Interviewer: The target is small ribosomal subunit protein bS6 from Pseudomonadota: MRHYEIVFLVHPDQSEQVPQMIERYRGMIESDGGHFHRLEDWGRRQLAYPIKKAHKAHYVLMNIECSSVALAELEDAFRFNDAVLRHLILARDEAVTSPSFLARDETDRRERSEETAEGEGEPDHSANEAVVTA

The starting minibinder is: SEEDERYAREFEAFLDAHPELKKVYERIKKEAERQGLSGAIQQAYKRYIRAGKPPSPESMERLIKAAVVENLEPQ

Predicted structure:
Amino acid sequence: MRHYEIVFLVHPDQSEQVPQMIERYRGMIESDGGHFHRLEDWGRRQLAYPIKKAHKAHYVLMNIECSSVALAELEDAFRFNDAVLRHLILARDEAVTSPSFLARDETDRRERSEETAEGEGEPDHSANEAVVTA
Amino acid sequence: SEEDERYAREFEAFLDAHPELKKVYERIKKEAERQGLSGAIQQAYKRYIRAGKPPSPESMERLIKAAVVENLEPQ
Repeated sequence: MRHYEIVFLVHPDQSEQVPQMIERYRGMIESDGGHFHRLEDWGRRQLAYPIKKAHKAHYVLMNIECSSVALAELEDAFRFNDAVLRHLILARDEAVTSPSFLARDETDRRERSEETAEGEGEPDHSANEAVVTA
Repeated sequence: SEEDERYAREFEAFLDAHPELKKVYERIKKEAERQGLSGAIQQAYKRYIRAGKPPSPESMERLIKAAVVENLEPQ
């Protein structure tokens, strides 16, 4: 299994389909034993240049863990879905998005990195052990 | 241009002040260069600042990622 960070753009006319698209992609990843680590729906944002006469697009960020086979299926899904204007896939060596400094909103408890096992997020700081493992 | 150089210096200064963001930038810059988009991030920064928006580590991380994806060739 490898970790990937994916940004994809959805045509604004199809913005209402984004939740269903995410559910479909989640099913594709999880059915292969993969995991969704982070999902950010950035909403509709202004494009630098028009794409298919649209001046905005719906941006979605996903951090996933999956096999190369599941990734290829996901790429095919992006390619065959006319609502997906663009996509970018960045390989990562690990699930660093959870413990990374820039993923601190994912670690609202500050102990999520190595200390995620300390309480499964309860109490998010685990005063007795989370501080020690942080 | 002289204006572009000023924005580039400002952006580099912001990255230097935020080392974790700079690491994200460097990874994505490599991808941008492979796609022939080496200037896309700096132009996105310029547009962001000219729109009057304040930079933050979070907004710049999103900007860096968005700048590459939105300039990719359509598939």

All structures and mutation effects here are computed predictions, not measurements.

Is the design with tryptophan in place of the binder's Pro74 worth synthesizing for tighter binding?

Designer: No, it is predicted to bind worse. The loop proline rests against target Arg86, whereas the mutant cannot be placed reliably on the target. The starting design stays the parent.

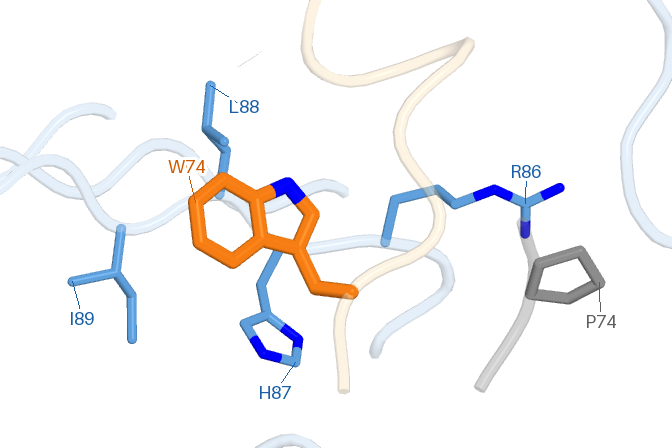
Tryptophan (orange) in place of Pro74 (gray), laid onto the parent's pose, with target Arg86, His87, Leu88 and Ile89 in blue. Dashes in these pictures mark polar contacts in a single prediction; the text goes by what most predictions agree on, which may be fewer bonds.

Interviewer: Summarise what alanine in place of Leu72 does to binding.

Designer: Predicted binding is reduced. This loop leucine touches target Leu88 and makes a backbone hydrogen bond to Arg86. The mutant's placement is uncertain, but alanine probably offers Leu88 too little nonpolar surface.

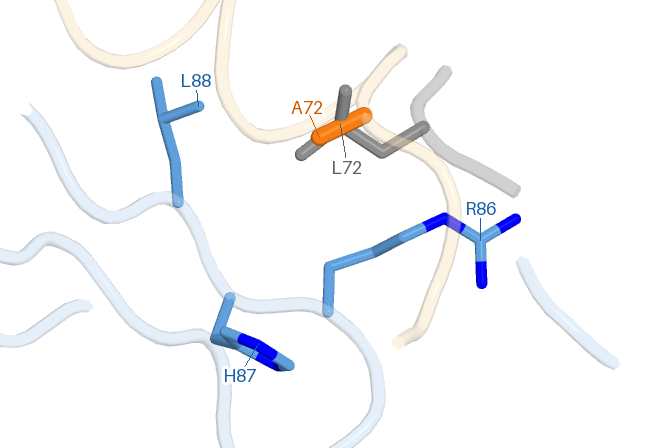
Alanine in place of Leu72, with target Arg86, His87 and Leu88.

Interviewer: With phenylalanine in place of Glu70, is binding more or less avid?

Designer: Far less avid, by prediction. Glu70, in helix 4, hydrogen-bonds to target Tyr59. A phenyl ring cannot replace that bond, which may be why no dependable binding arrangement emerges.

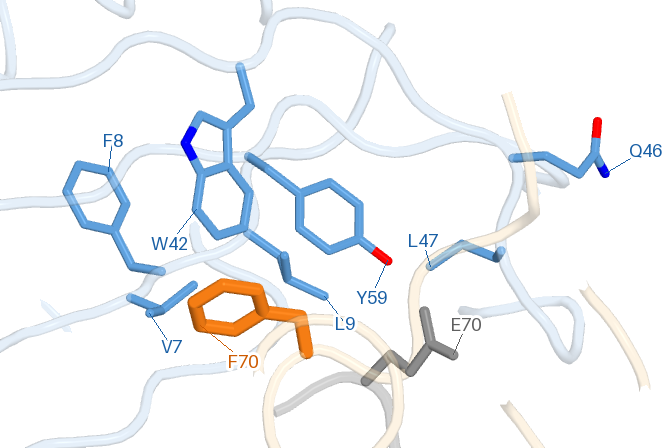
Phenylalanine in place of Glu70, laid onto the parent's pose, with target Leu9, Leu47 and Tyr59.

Interviewer: Is tyrosine in place of Pro74 worth making?

Designer: No, expect weaker binding. As with tryptophan, the complex is uncertain. Proline's compact, rigid ring may suit the loop beside target Arg86 better than a large aromatic does.

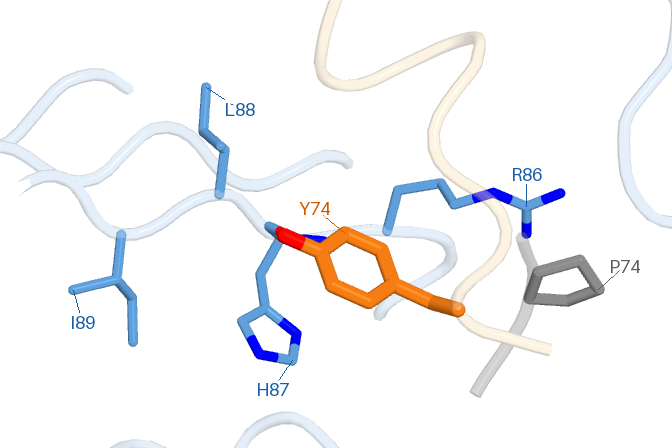
Tyrosine in place of Pro74, with target Arg86, His87, Leu88 and Ile89.

Interviewer: What is the consequence of lysine in place of Ala66?

Designer: Reduced binding is predicted. Ala66, in helix 4, lies against target Tyr59. The mutant has no trustworthy placement, but a long, charged side chain plausibly fits poorly where a methyl group sits.

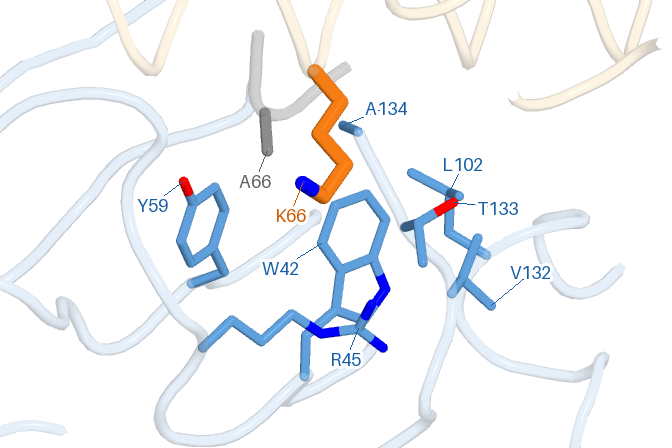
Lysine in place of Ala66, with target Trp42, Arg45 and Tyr59.

Interviewer: Does proline in place of Glu73 make binding more or less avid?

Designer: Far more avid in the prediction, and this becomes the parent. Either residue only grazes target Arg86, so proline may act by stiffening the loop. The binder shifts: its Gln75 gains a hydrogen bond to the backbone of target Phe78, and its Glu61 meets target Ser100. Meanwhile, binder Arg62 nears the like-charged target Arg45, and binder Lys65 loses its packing against target Glu5.

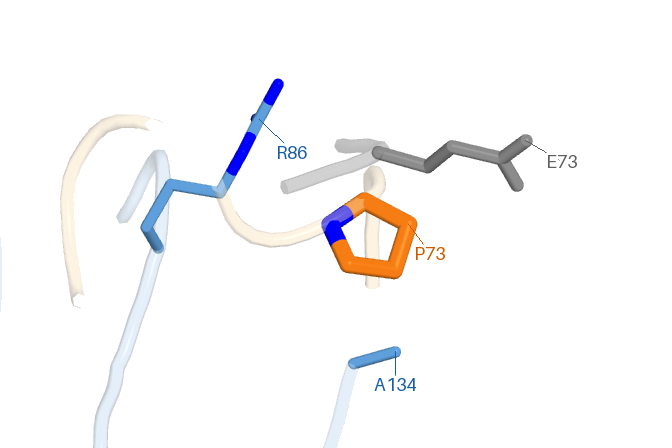
Proline in place of Glu73, with target Arg86 and Ala134.

Interviewer: Would leucine in place of Val69 be worth synthesizing?

Designer: No, it is predicted to bind far worse. Val69, in helix 4, nestles among target strand residues Val7, Leu9, Arg86, His87 and Leu88. Leucine yields no reliable complex, perhaps because it is longer and branches differently.

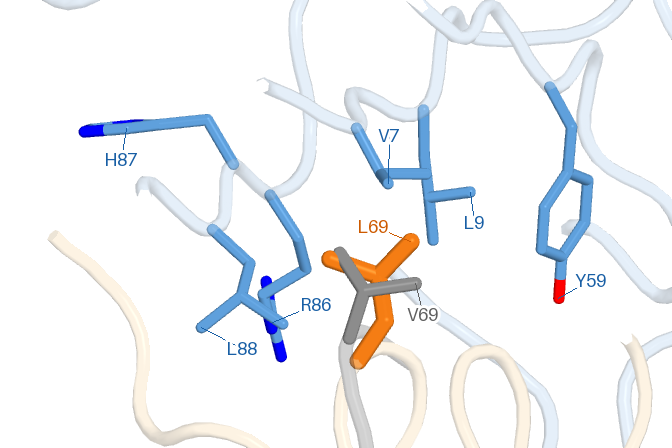
Leucine in place of Val69, with target Val7, Leu9, Arg86, His87 and Leu88.

Interviewer: Summarise the effect of histidine in place of Glu70.

Designer: Greatly reduced predicted binding, with the binder's position unresolved. Histidine can form hydrogen bonds, but its ring apparently cannot stand in for the carboxylate at target Tyr59.

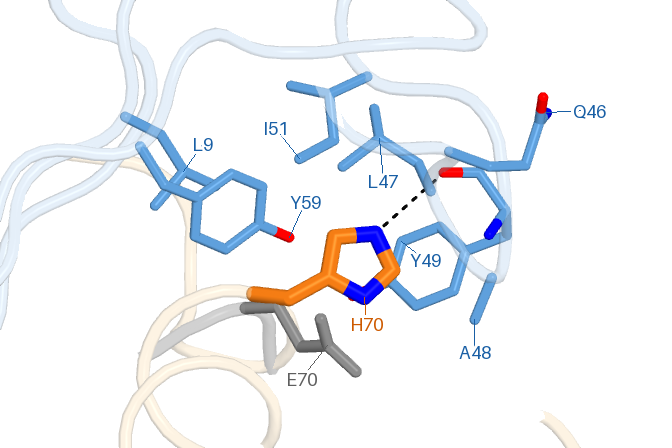
Histidine in place of Glu70, with target Ala48, Tyr49 and Tyr59.

Interviewer: With leucine in place of Glu31, does the binder hold more or less tightly?

Designer: Far less tightly, as modelled. Glu31, in helix 2, lies against target Leu88, Leu90, Ala130 and Val132. Despite those nonpolar neighbours, leucine keeps no lasting contact. The binder moves, taking its Glu61 off target Ser100 and near target Glu5, where repulsion may contribute.

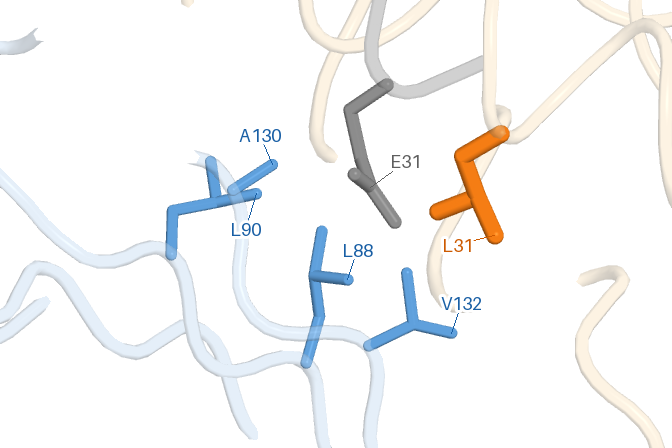
Leucine in place of Glu31, with target Leu88, Leu90, Ala130 and Val132.

Interviewer: Is valine in place of Ala44 worth making?

Designer: No, predicted binding is much worse, with no dependable placement. Ala44, in helix 3, has no persistent target contact, so contacts don't explain this. The extra bulk might disturb the binder's own fold.

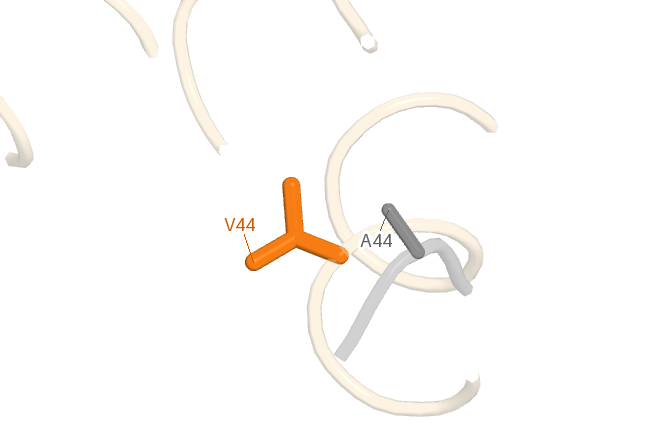
Valine in place of Ala44, with no target residue close enough to draw.

Interviewer: What follows from glutamine in place of Pro73?

Designer: Sharply reduced binding is predicted. Glutamine, like proline, only brushes target Arg86, but the binder shifts and its Gln75 loses a hydrogen bond to the backbone of target Val84. Both glutamate and glutamine trail proline, suggesting that backbone restraint matters more than removing a charge.

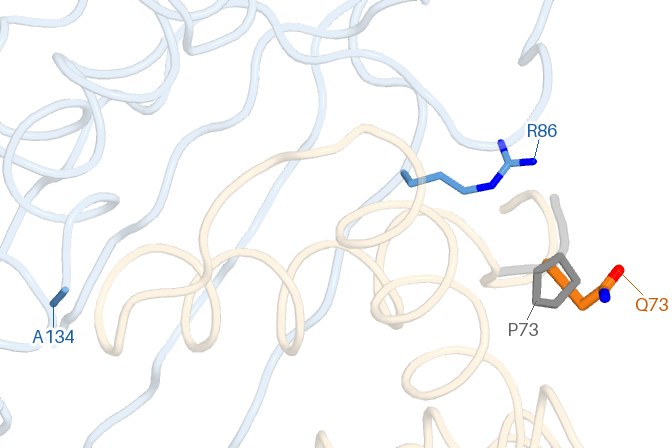
Glutamine in place of Pro73, with target Arg86 and Ala134.

Interviewer: Is binding more or less avid with serine in place of Pro54?

Designer: Apparently neither; predicted binding is about the same. The pose changes, but neither residue in this loop engages the target consistently. The parent keeps its proline.

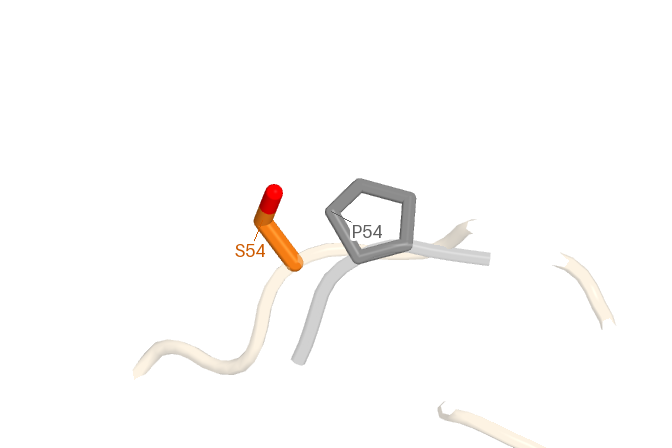
Serine in place of Pro54, with no target residue close enough to draw.

Interviewer: Should I synthesize the design with isoleucine in place of Val69?

Designer: No, it is expected to bind worse. Isoleucine keeps valine's partners and adds target Phe8, while binder Glu70 settles against target Tyr59. However, the shifted binder loses contacts from its Glu61, Pro74 and Gln75 to target Ser100, Arg86 and His87, respectively. Valine-like branching may make isoleucine less harmful than leucine, yet both seem too large.

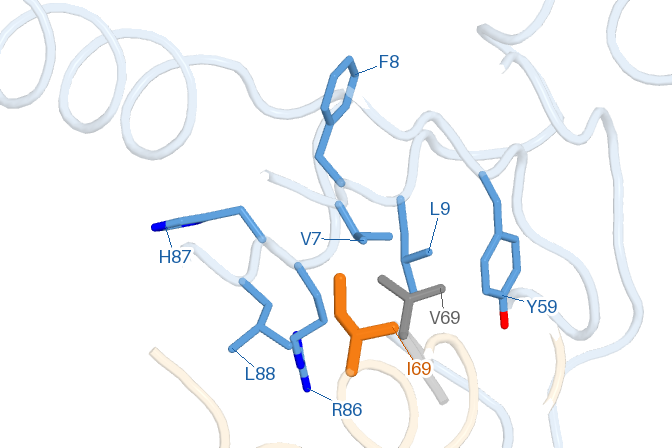
Isoleucine in place of Val69, with target Val7, Phe8, Leu9 and Leu88.

Interviewer: Summarise the consequence of lysine in place of Ile28.

Designer: Greatly reduced binding, by prediction. Lysine keeps this helix 2 position's contact with target Leu90 and adds a salt bridge to target Glu5, while the binder moves and its Glu61 leaves target Ser100. The bridge may not repay the cost of putting a charge against a nonpolar surface.

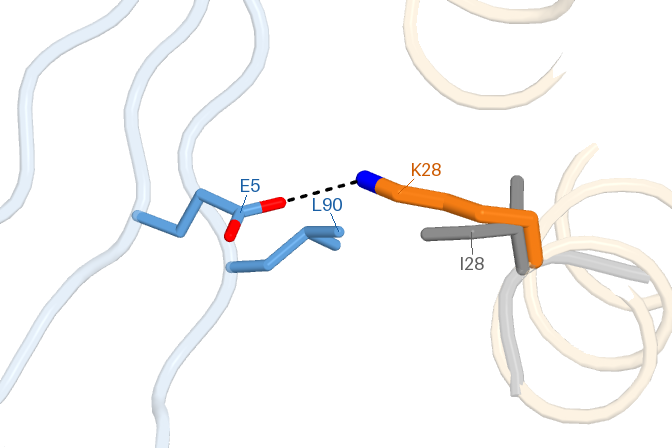
Lysine in place of Ile28, with the parent laid onto the new pose, beside target Glu5 and Leu90.

Interviewer: With aspartate in place of Glu70, is binding more or less avid?

Designer: More avid, as modelled, making this the new parent. Aspartate retains the hydrogen bond to target Tyr59, rests against that residue, and adds a backbone hydrogen bond to target Arg86. As the pose adjusts, binder Lys65 meets target Leu61, though the binder's Glu61, Pro74 and Gln75 lose packing contacts. The shorter acid probably allows a closer fit.

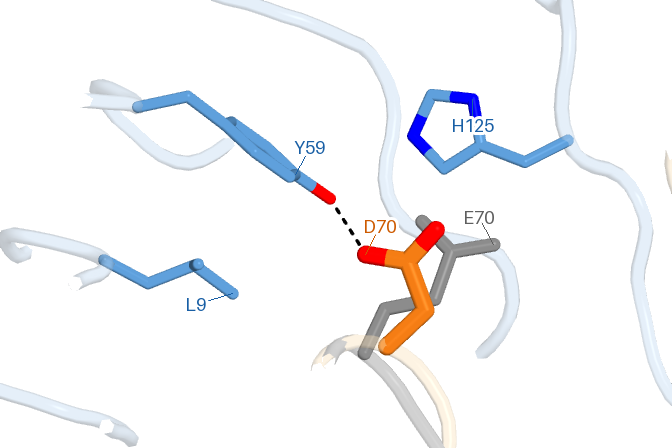
Aspartate in place of Glu70, with the parent laid onto the new pose, beside target Leu9, Tyr59 and His125.

Interviewer: Is tyrosine in place of Ile28 worth synthesizing?

Designer: Likely yes: predicted binding improves, and it becomes the parent. Isoleucine by now only skims target Glu5 and Leu90. Tyrosine lies against both, reaches Leu88, and hydrogen-bonds to Glu5. Unlike lysine, it may satisfy the acid while covering the leucines with an uncharged ring. The binder shifts, its Asp70 gaining a hydrogen bond to the backbone of target Ala48, while its Arg27 gives up a salt bridge to Glu5 and contacts with target Phe101 are lost.

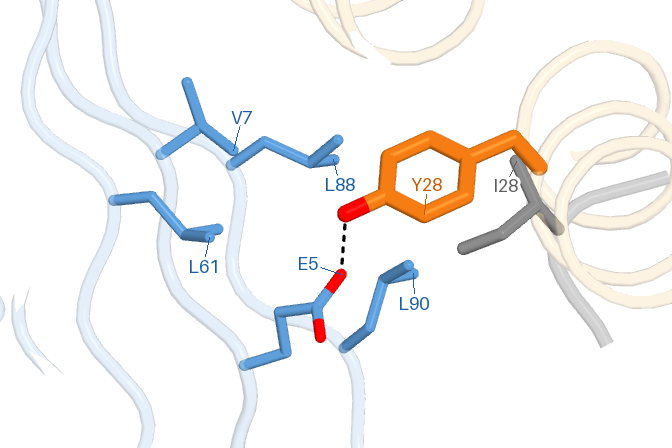
Tyrosine in place of Ile28, with target Glu5, Leu88 and Leu90.

Interviewer: Summarise the effect of tyrosine in place of Arg62.

Designer: Predicted binding is essentially unaltered, so arginine stays. Both touch target Trp42 from helix 4. Tyrosine trades the salt bridge with target Glu106 for contacts with Arg45 and Tyr59 and a hydrogen bond to Gln46's backbone. The repositioned binder also meets target Phe101, but its Asp70 packs less against Tyr59. Gains and losses seem to cancel.

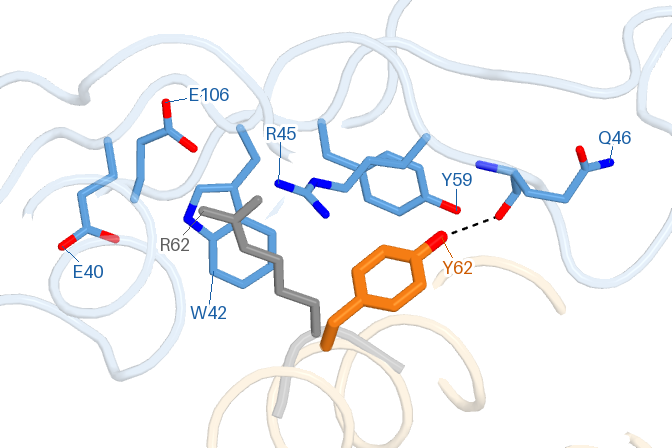
Tyrosine in place of Arg62, with target Trp42, Arg45, Gln46, Tyr59 and Glu106.

Interviewer: Does tryptophan in place of Asn71 make binding more or less avid?

Designer: Apparently neither; computed binding hardly changes. Asn71, in helix 4, touches target Tyr49. Tryptophan also reaches target Ala48 in a shifted pose, without evident benefit, so the parent keeps asparagine.

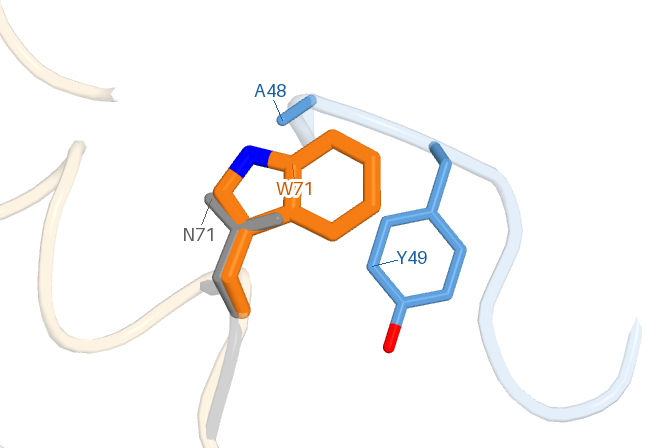
Tryptophan in place of Asn71, with target Ala48 and Tyr49.

Interviewer: Which design is best overall?

Designer: The one with proline in place of Glu73, aspartate in place of Glu70 and tyrosine in place of Ile28. It is predicted to bind far better than the start, with a confidently modelled interface: SEEDERYAREFEAFLDAHPELKKVYERYKKEAERQGLSGAIQQAYKRYIRAGKPPSPESMERLIKAAVVDNLPPQ

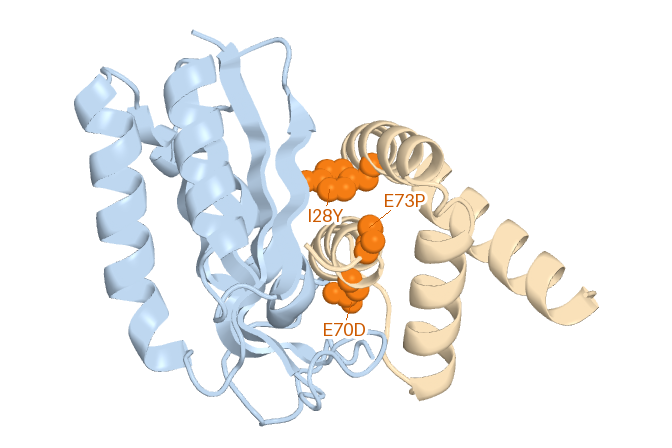
The final complex, with the target pale blue, the binder pale orange and its changed side chains, Tyr28, Asp70 and Pro73, as orange spheres.

Interviewer: What does this target want from a binder?

Designer: The predictions favor a close fit from helix 4 and the following loop. That means valine at 69 against the target's strands, a small residue at 66, and a short acid at 70 bonding to target Tyr59 and the Ala48 backbone. In the loop, they favor leucine at 72 against target Leu88 and prolines at 73 and 74, which may position binder Gln75 for hydrogen bonding. From helix 2, tyrosine at 28 and glutamate at 31 cover target Leu88 and Leu90, with the tyrosine also bonding to target Glu5.

Binder positions 54, 62 and 71 tolerate the mutations tried. The predictions disfavor aromatic rings at 70 or 74, lysine at 28 or 66, extra bulk at 44 or 69, leucine at 31, alanine at 72, and giving up proline at 73.